# Reading a nanobody interface, mutation by mutation

The target is a dienelactone hydrolase domain-containing protein from the Terrabacteria group, possibly just one domain of it.

Target sequence: MQHTAKVAVMGYCMGGALTVLAAVHVSELDAAVCWYGVPPEAAGDTSTIAIPFQGHFALNDAFFPIDQADALEAKLEAGNVTYECYRYEAQHAFGNENNDIYDPVATQQAWERSLAFLSTHLLANPTANP

Starting nanobody: QVQLQESGGGLVQPGGSLRLSCAASGRISSSDWNSWFRQAPGKEREFVAVANSARGIKFYADSVQGRFTVSRDDAKNTVYLQMNSLKPEDTAVYYCAILEQRGDFILGVYWGQGTQVTVSA

The two are predicted to dock like this:
Amino acid sequence: MQHTAKVAVMGYCMGGALTVLAAVHVSELDAAVCWYGVPPEAAGDTSTIAIPFQGHFALNDAFFPIDQADALEAKLEAGNVTYECYRYEAQHAFGNENNDIYDPVATQQAWERSLAFLSTHLLANPTANP
Amino acid sequence: QVQLQESGGGLVQPGGSLRLSCAASGRISSSDWNSWFRQAPGKEREFVAVANSARGIKFYADSVQGRFTVSRDDAKNTVYLQMNSLKPEDTAVYYCAILEQRGDFILGVYWGQGTQVTVSA
């Protein structure tokens, strides 16, 4: 019989906030990765997230102040969500290479963590080395 | 269902060059993330490079910046890692990985089997 491929979402900034909302509202997703975005609390109850979630947040974020990420993590904890939240000494949009605030160290760490997380929670390539 | 096969590894002297290839069995899109990792004996797999053509992103680990270059050939469905000024610490098995992305959706993560690079002093 046909295997159903797993699917995740990954987004940045407003796209990151949308990724969080997708994790709340779209039951067909298998994982979500969010870079420096937090949706309004009224938009969805993140404690109900039933898929693995990974967040990457900037400590010095003027758009999404870090206390919003703290509140999000508290909801994930309260909901016993399978999650990872990482905080970087960086500013909003630290992963945008075309921005003066681009932070290559934070970006490398977030990328490595994103790829590892997605490799774990989507179907792994069977040719991956044991 | 993309299968990846690396090639181009081998034994080289310090200061030498190698070009690794990662041939894909399926179509590679400009929206995909094309990355390289390596693993030395007894160490964890570590990031080397990543590129996404549609997003205009190329990013390299500090240890290889200025010496390694990622490129691709759409007609051949192949991604390359050009490695110049090789050092003994570059000795590792090199893996390519492709993250298939369409819009915000990640449709798959594919890893190759690896190719050995040995830089012998």

Numbering is sequential along each chain, with no antibody scheme. Every structure and outcome here is a computer prediction, and none is measured.

The site has two main parts. A target helix presents Q108, W111, E112, L115, L118 and S119 to the nanobody's framework and CDR loops. Nearby, a target strand pairs through A8 and M10 with the backbone of CDR3. Both chains have a W111, so we specify which.

Mutations are always in the nanobody. Each variant is made from and compared with the working design, the best so far.

## 1. Q101E and F105G

In CDR3, Q101 grazes target M10, while F105 lies against target V7, V9 and L29. What happens with glutamate and glycine in their places?

Computed binding goes down sharply, and no reliable pose emerges. Glycine removes a large hydrophobic group and loosens the backbone, a plausible cause, though this pair cannot separate the mutations.

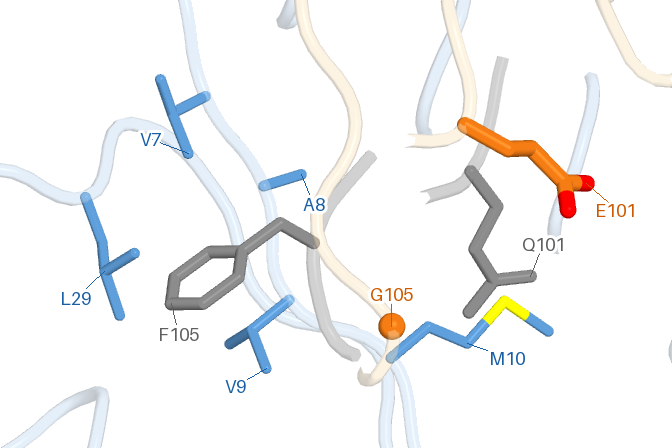
F105G and Q101E near target V7, V9, M10 and L29, with old side chains gray, new ones orange and target residues blue. Each close-up shows one of several predicted models, with close polar atoms joined by dashes; the description keeps to bonds found in a majority of the models.

## 2. W33E and D104M

W33 in CDR1 rests on target W111, and D104 in CDR3 shares a backbone hydrogen bond with target M10. What if we change both?

The pair is predicted to be harmless, with no clear gain, and is not kept. E33 still meets target W111. M104 retains the backbone bond and adds contact with target V9, L18 and T19. A gain there might offset the lost tryptophan ring.

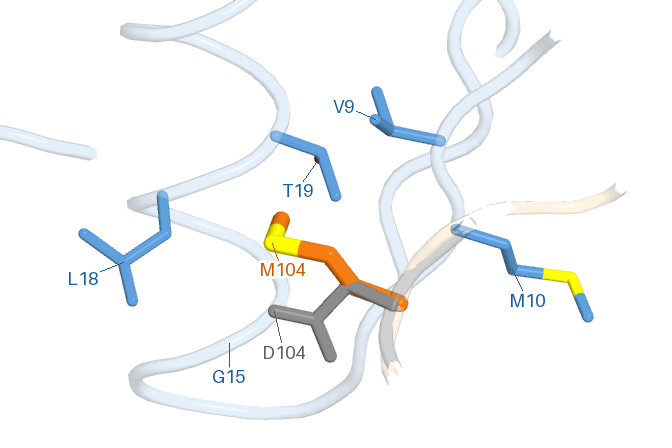
D104M beside target V9, M10, L18 and T19.

## 3. S35N and K58T

S35 in CDR1 touches target W111, and K58 in CDR2 has a backbone hydrogen bond with target E97. How do asparagine and threonine fare?

The predicted effect is positive, and both mutations enter the working design. N35 hydrogen-bonds to target W111 and also reaches L115. T58 only brushes target E97, which binder I57 now contacts. The new hydrogen bond is an attractive explanation, but either mutation could contribute.

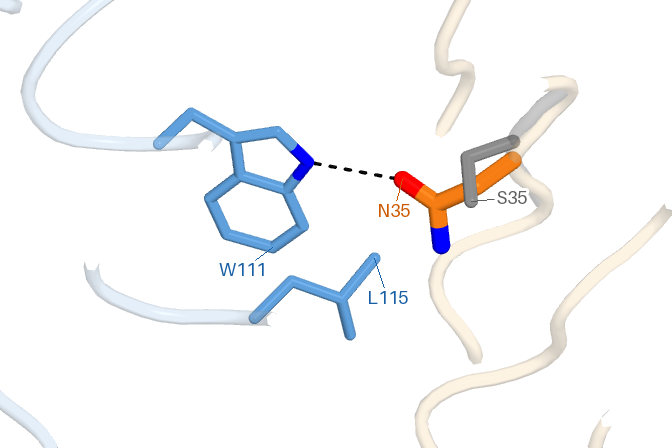
S35N beside target W111 and L115.

## 4. W33I

What does isoleucine do in place of W33, whose ring lies against target W111?

This variant is expected to be a much weaker binder. The nanobody docks differently, with I33 against target L115. Glutamate was tolerated here alongside D104M, so a ring may not be essential; isoleucine's branched shape may simply fit poorly.

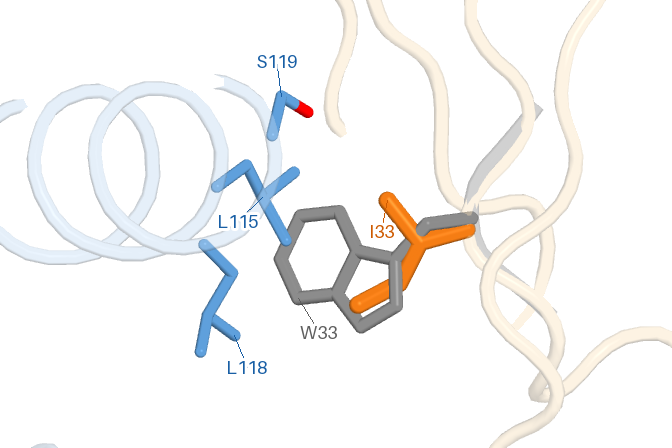
W33I near target L115, L118 and S119, with the old binder laid onto the new pose.

## 5. V109P

V109 in CDR3 sits against target L118 and S119. What follows if it becomes proline?

The mutation is predicted to destabilize the complex severely. The pose shifts, P109 meets target L123, and binder N35 loses its hydrogen bond to target W111. Proline's restricted backbone probably redirects the loop.

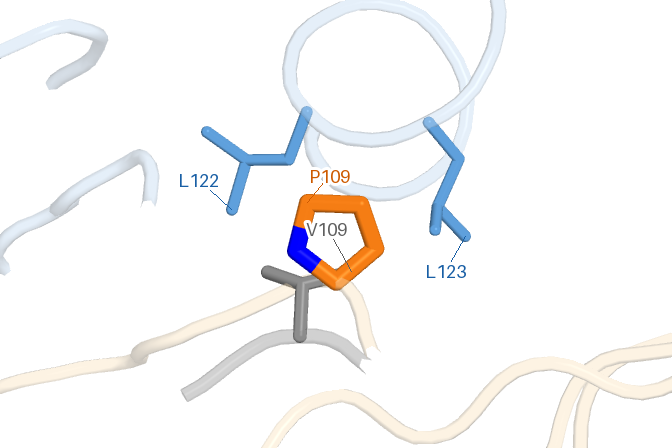
V109P near target L122 and L123, with the old binder laid onto the new pose.

## 6. N35E

N35 hydrogen-bonds to target W111 and touches L115. How does the longer, charged glutamate compare?

Computed binding goes down steeply. E35 bonds to target S119 in a shifted pose, and framework F37 and F47 lose helix contacts. The hydrophobic surroundings probably suit small neutral serine or asparagine better than a carboxylate.

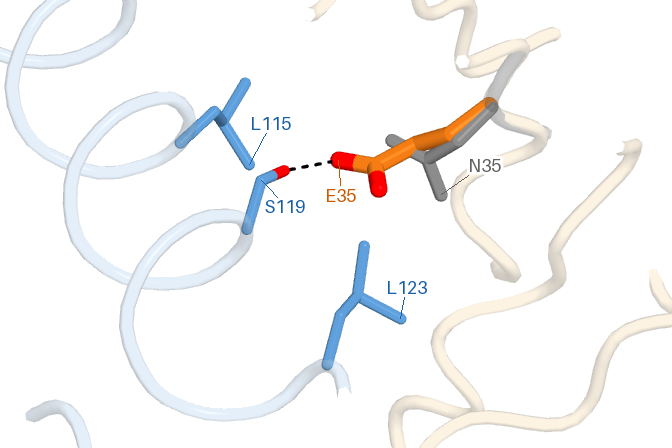
N35E near target L115, S119 and L123, with the old binder laid onto the new pose.

## 7. L107K

L107 in CDR3 only skims target K6 and V7. What should we expect from lysine?

The predicted effect is negative. K107 skims the same residues, so the contacts explain little, although repulsion from target K6 is possible.

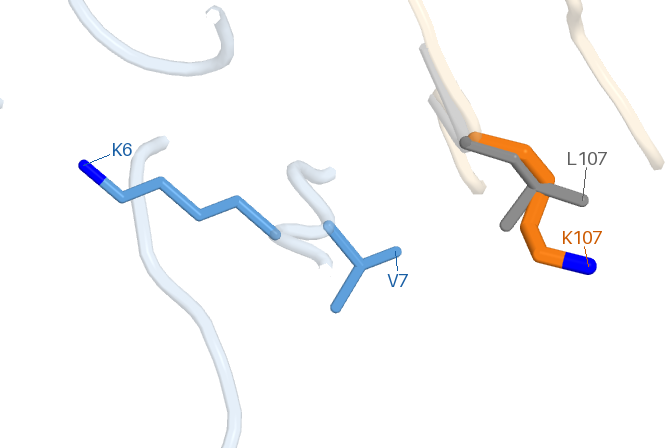
L107K beside target K6 and V7.

## 8. N35S and Q101R

N35 bonds to target W111, and Q101 lightly touches target M10. What comes of restoring serine while introducing arginine?

The pair is predicted to be very harmful, leaving no dependable pose. Serine cannot reproduce asparagine's reach, but the starting design docked with it. That casts suspicion on the bulky, positive R101 without isolating it.

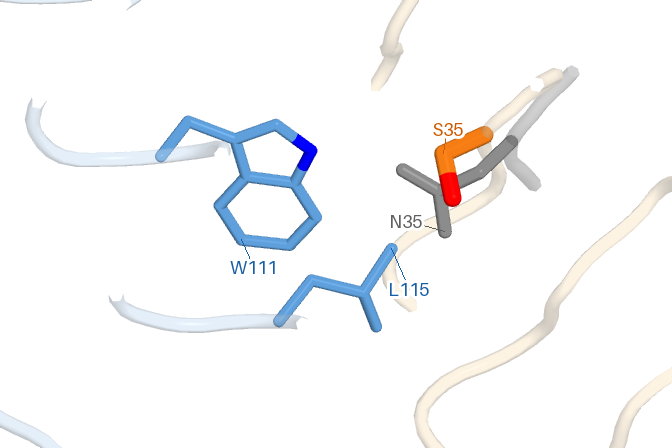
N35S beside target W111 and L115.

## 9. V109I

V109 contacts target L118 and S119. What does one extra carbon do?

Computed binding is about unchanged, and valine stays. I109 touches target L115 and L123, while binder W111 loses contact with L115. The design seems to trade one set of hydrophobic contacts for another.

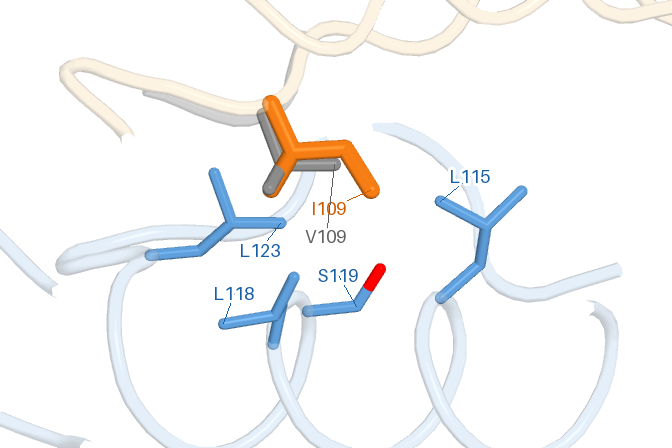
V109I among target L115, L118, S119 and L123.

## 10. L107I

L107 has only glancing contact with target K6 and V7. How does its isomer behave?

The predicted effect is strongly negative. Yet I107 settles against target V7, and binder V109 gains contact with target L122. These contacts do not explain the loss; branching next to the backbone may strain the loop.

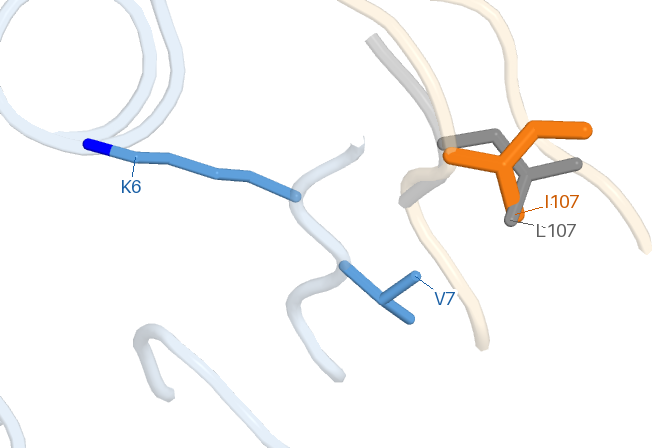
L107I beside target K6 and V7.

## 11. Q101E

Q101 grazes target M10. What does glutamate do on its own?

It is predicted to stabilize the complex, and joins the working design. E101 has no persistent target contact, and binder D104 loses its backbone bond to target M10, so the contacts leave the gain unexplained. The result points to F105G as the problem in variant 1, though the background differs.

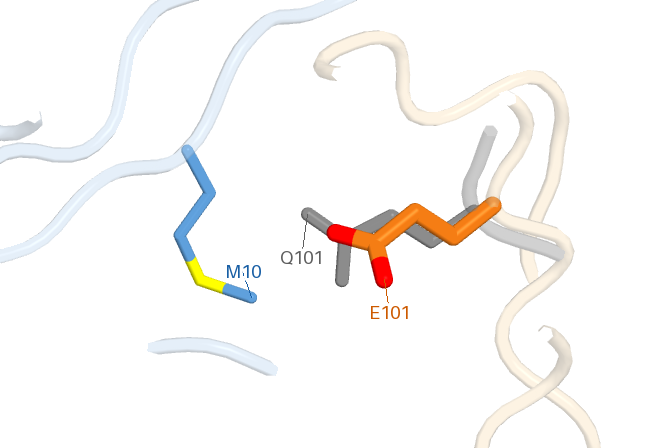
Q101E near target M10.

## 12. T58S and V109P

T58 brushes target E97, and V109 lies against target L118 and S119. What happens with serine and proline?

Computed binding goes down. In a different pose, S58 grazes target E112 and P109 again meets L123. Proline is the likelier cause, given variant 5.

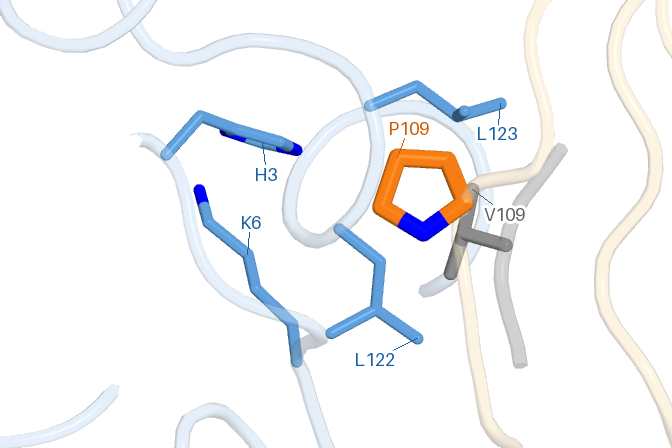
V109P near target K6, L122 and L123, with the old binder laid onto the new pose.

## 13. T58N and L107Q

T58 lightly touches target E97, as L107 does target K6 and V7. What if both become amides?

We get a design expected to be a weaker binder. N58 has a backbone hydrogen bond with target E97, while Q107 grazes only K6. Losing leucine may outweigh that bond, but the effects are not separated.

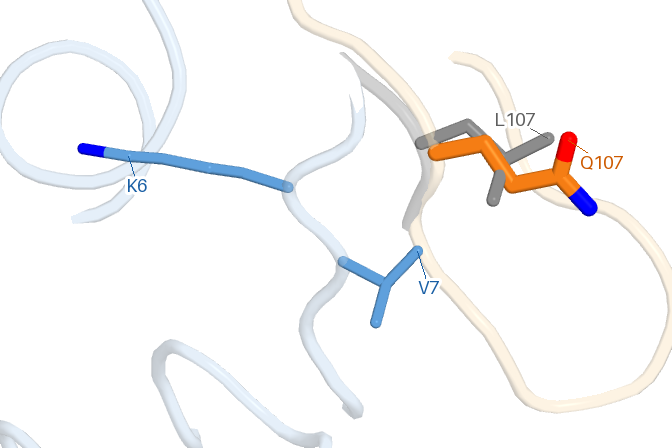
L107Q beside target K6 and V7.

## 14. T58A and I106H

T58 sits at the edge of target E97. I106 in CDR3 pairs its backbone with target A8 and nestles among A8, M10, L118 and L122. How do alanine and histidine fare?

The pair is predicted to be strongly destabilizing, and no trustworthy pose is found. I106H is the natural suspect, since it puts a polar ring in the hydrophobic space between strand and helix.

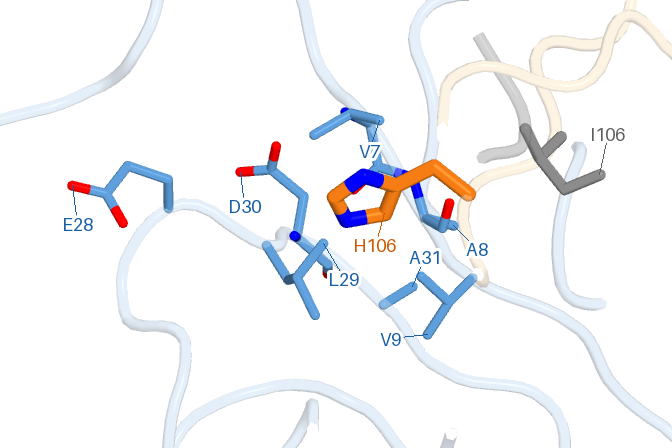
I106H near target V7, A8, V9 and L29, with the variant laid onto the earlier design's pose.

## 15. T58H and V109S

T58 skims target E97, and V109 covers target L118 and S119. What do histidine and serine bring?

The predicted effect is large and negative. The pose shifts: H58 has no lasting target contact, S109 meets target L123, and framework F47 loses helix contacts. Serine may be too small and polar to hold this position, though histidine could share the blame.

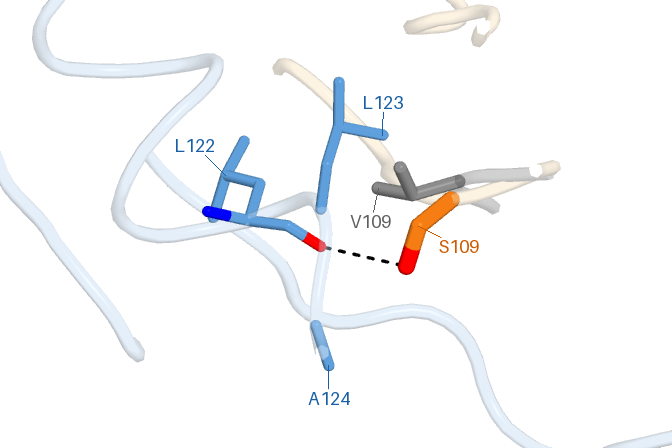
V109S near target L122, L123 and A124, with the old binder laid onto the new pose.

## 16. T58H and G108Q

T58 brushes target E97, and G108 in CDR3 brushes target L122. What if both grow larger?

Computed binding goes far down. This is despite a backbone hydrogen bond between H58 and target E97, and a bond from Q108 to the backbone of target A124. CDR3 may need glycine's flexibility, but H58 appears in both this variant and the previous one, so the cause stays open.

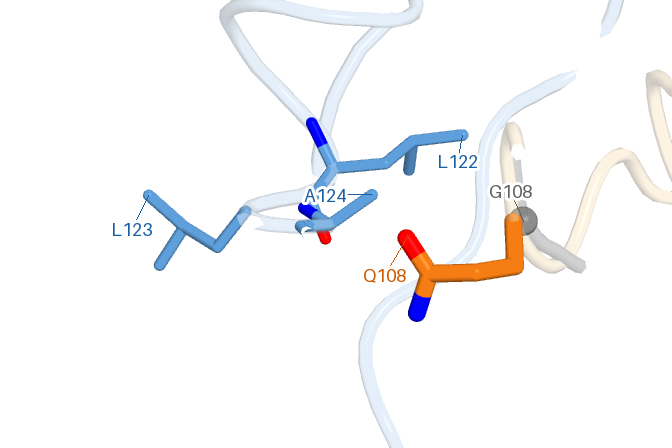
G108Q near target L122, L123 and A124.

## 17. L107A

L107 makes light contact with target K6 and V7. What does trimming it to alanine do?

The mutation is predicted to be harmful. A107 grazes only target K6. With charged, branched and small replacements all losing ground, leucine may help shape CDR3 in a way its target contacts do not reveal.

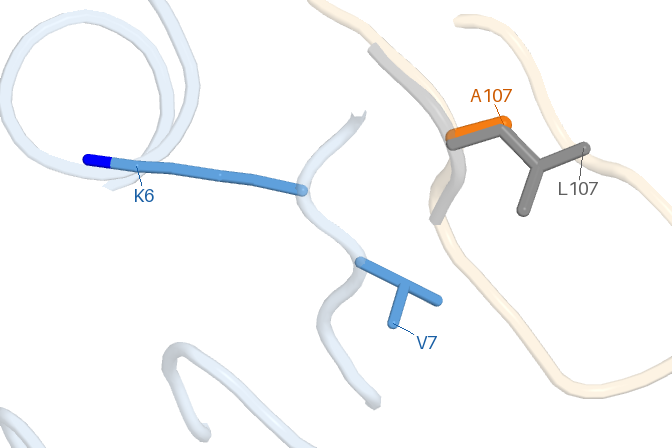
L107A beside target K6 and V7.

## 18. V109I

V109 rests against target L118 and S119. What does isoleucine do with E101 present?

Computed binding goes up, and the mutation is kept. The pose shifts, placing I109 against target L118 and L122. Binder R55 gains a salt bridge to target E97 and binder R45 reaches target P126, while F47 gives up helix contacts. Only Q101E distinguishes this from variant 9, so the benefit appears to depend on it.

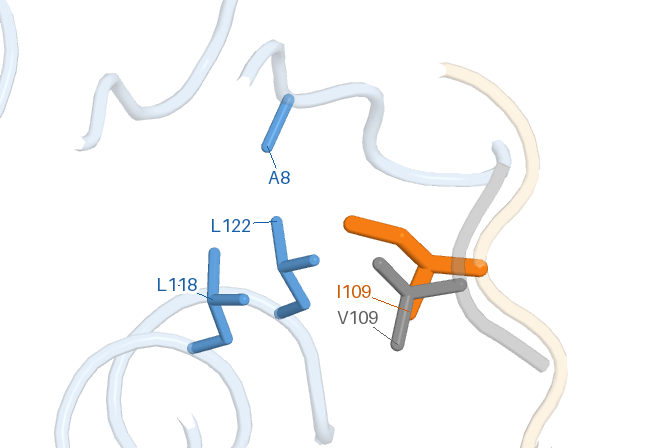
V109I near target A8, L118 and L122, with the old binder laid onto the new pose.

## The resulting design

The best design overall carries S35N, K58T, Q101E and V109I. It is expected to be a much stronger binder than the start, and its interface is modelled with confidence.

Final nanobody: QVQLQESGGGLVQPGGSLRLSCAASGRISSSDWNNWFRQAPGKEREFVAVANSARGITFYADSVQGRFTVSRDDAKNTVYLQMNSLKPEDTAVYYCAILEERGDFILGIYWGQGTQVTVSA

CDR3 now pairs two residues further along the target strand: binder D104 with target Y12, and binder I106 with target M10. Binder E101 hydrogen-bonds to target Y12, and binder F105 lies against target G15 and L18.

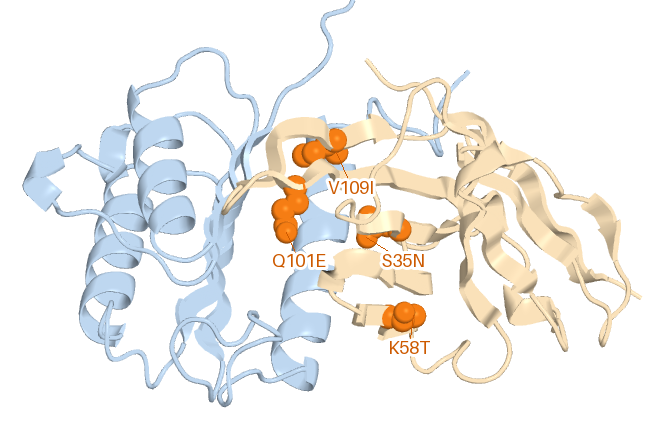
The final complex, with the target pale blue, the binder pale orange and side chains that differ from the start as orange spheres.

## What does this target want?

The predictions favor a binder that covers the hydrophobic helix face and pairs with the neighboring strand. Target W111 is surrounded by binder W33, V50 and L99, with a small neutral hydrogen-bonding partner, N35. Farther along, binder I109 and framework W111 cover target L118 and L122. At the edges, binder F59 meets target P104, T107 and Q108, and binder R55 complements target E97.

In CDR3, the models favor glutamate at 101, leucine at 107 and a branched hydrophobic residue at 109. Keeping hydrophobic F105 and I106 and flexible G108 also looks prudent, although each was changed only alongside another mutation.

The predictions argue against isoleucine at 33, glutamate at 35, proline at 109 and replacing L107. Less certainly, they disfavor histidine at 58, arginine at 101 and serine at 109. Extra contacts alone do not ensure better computed binding, and a mutation that is neutral in one design can be predicted to help in another.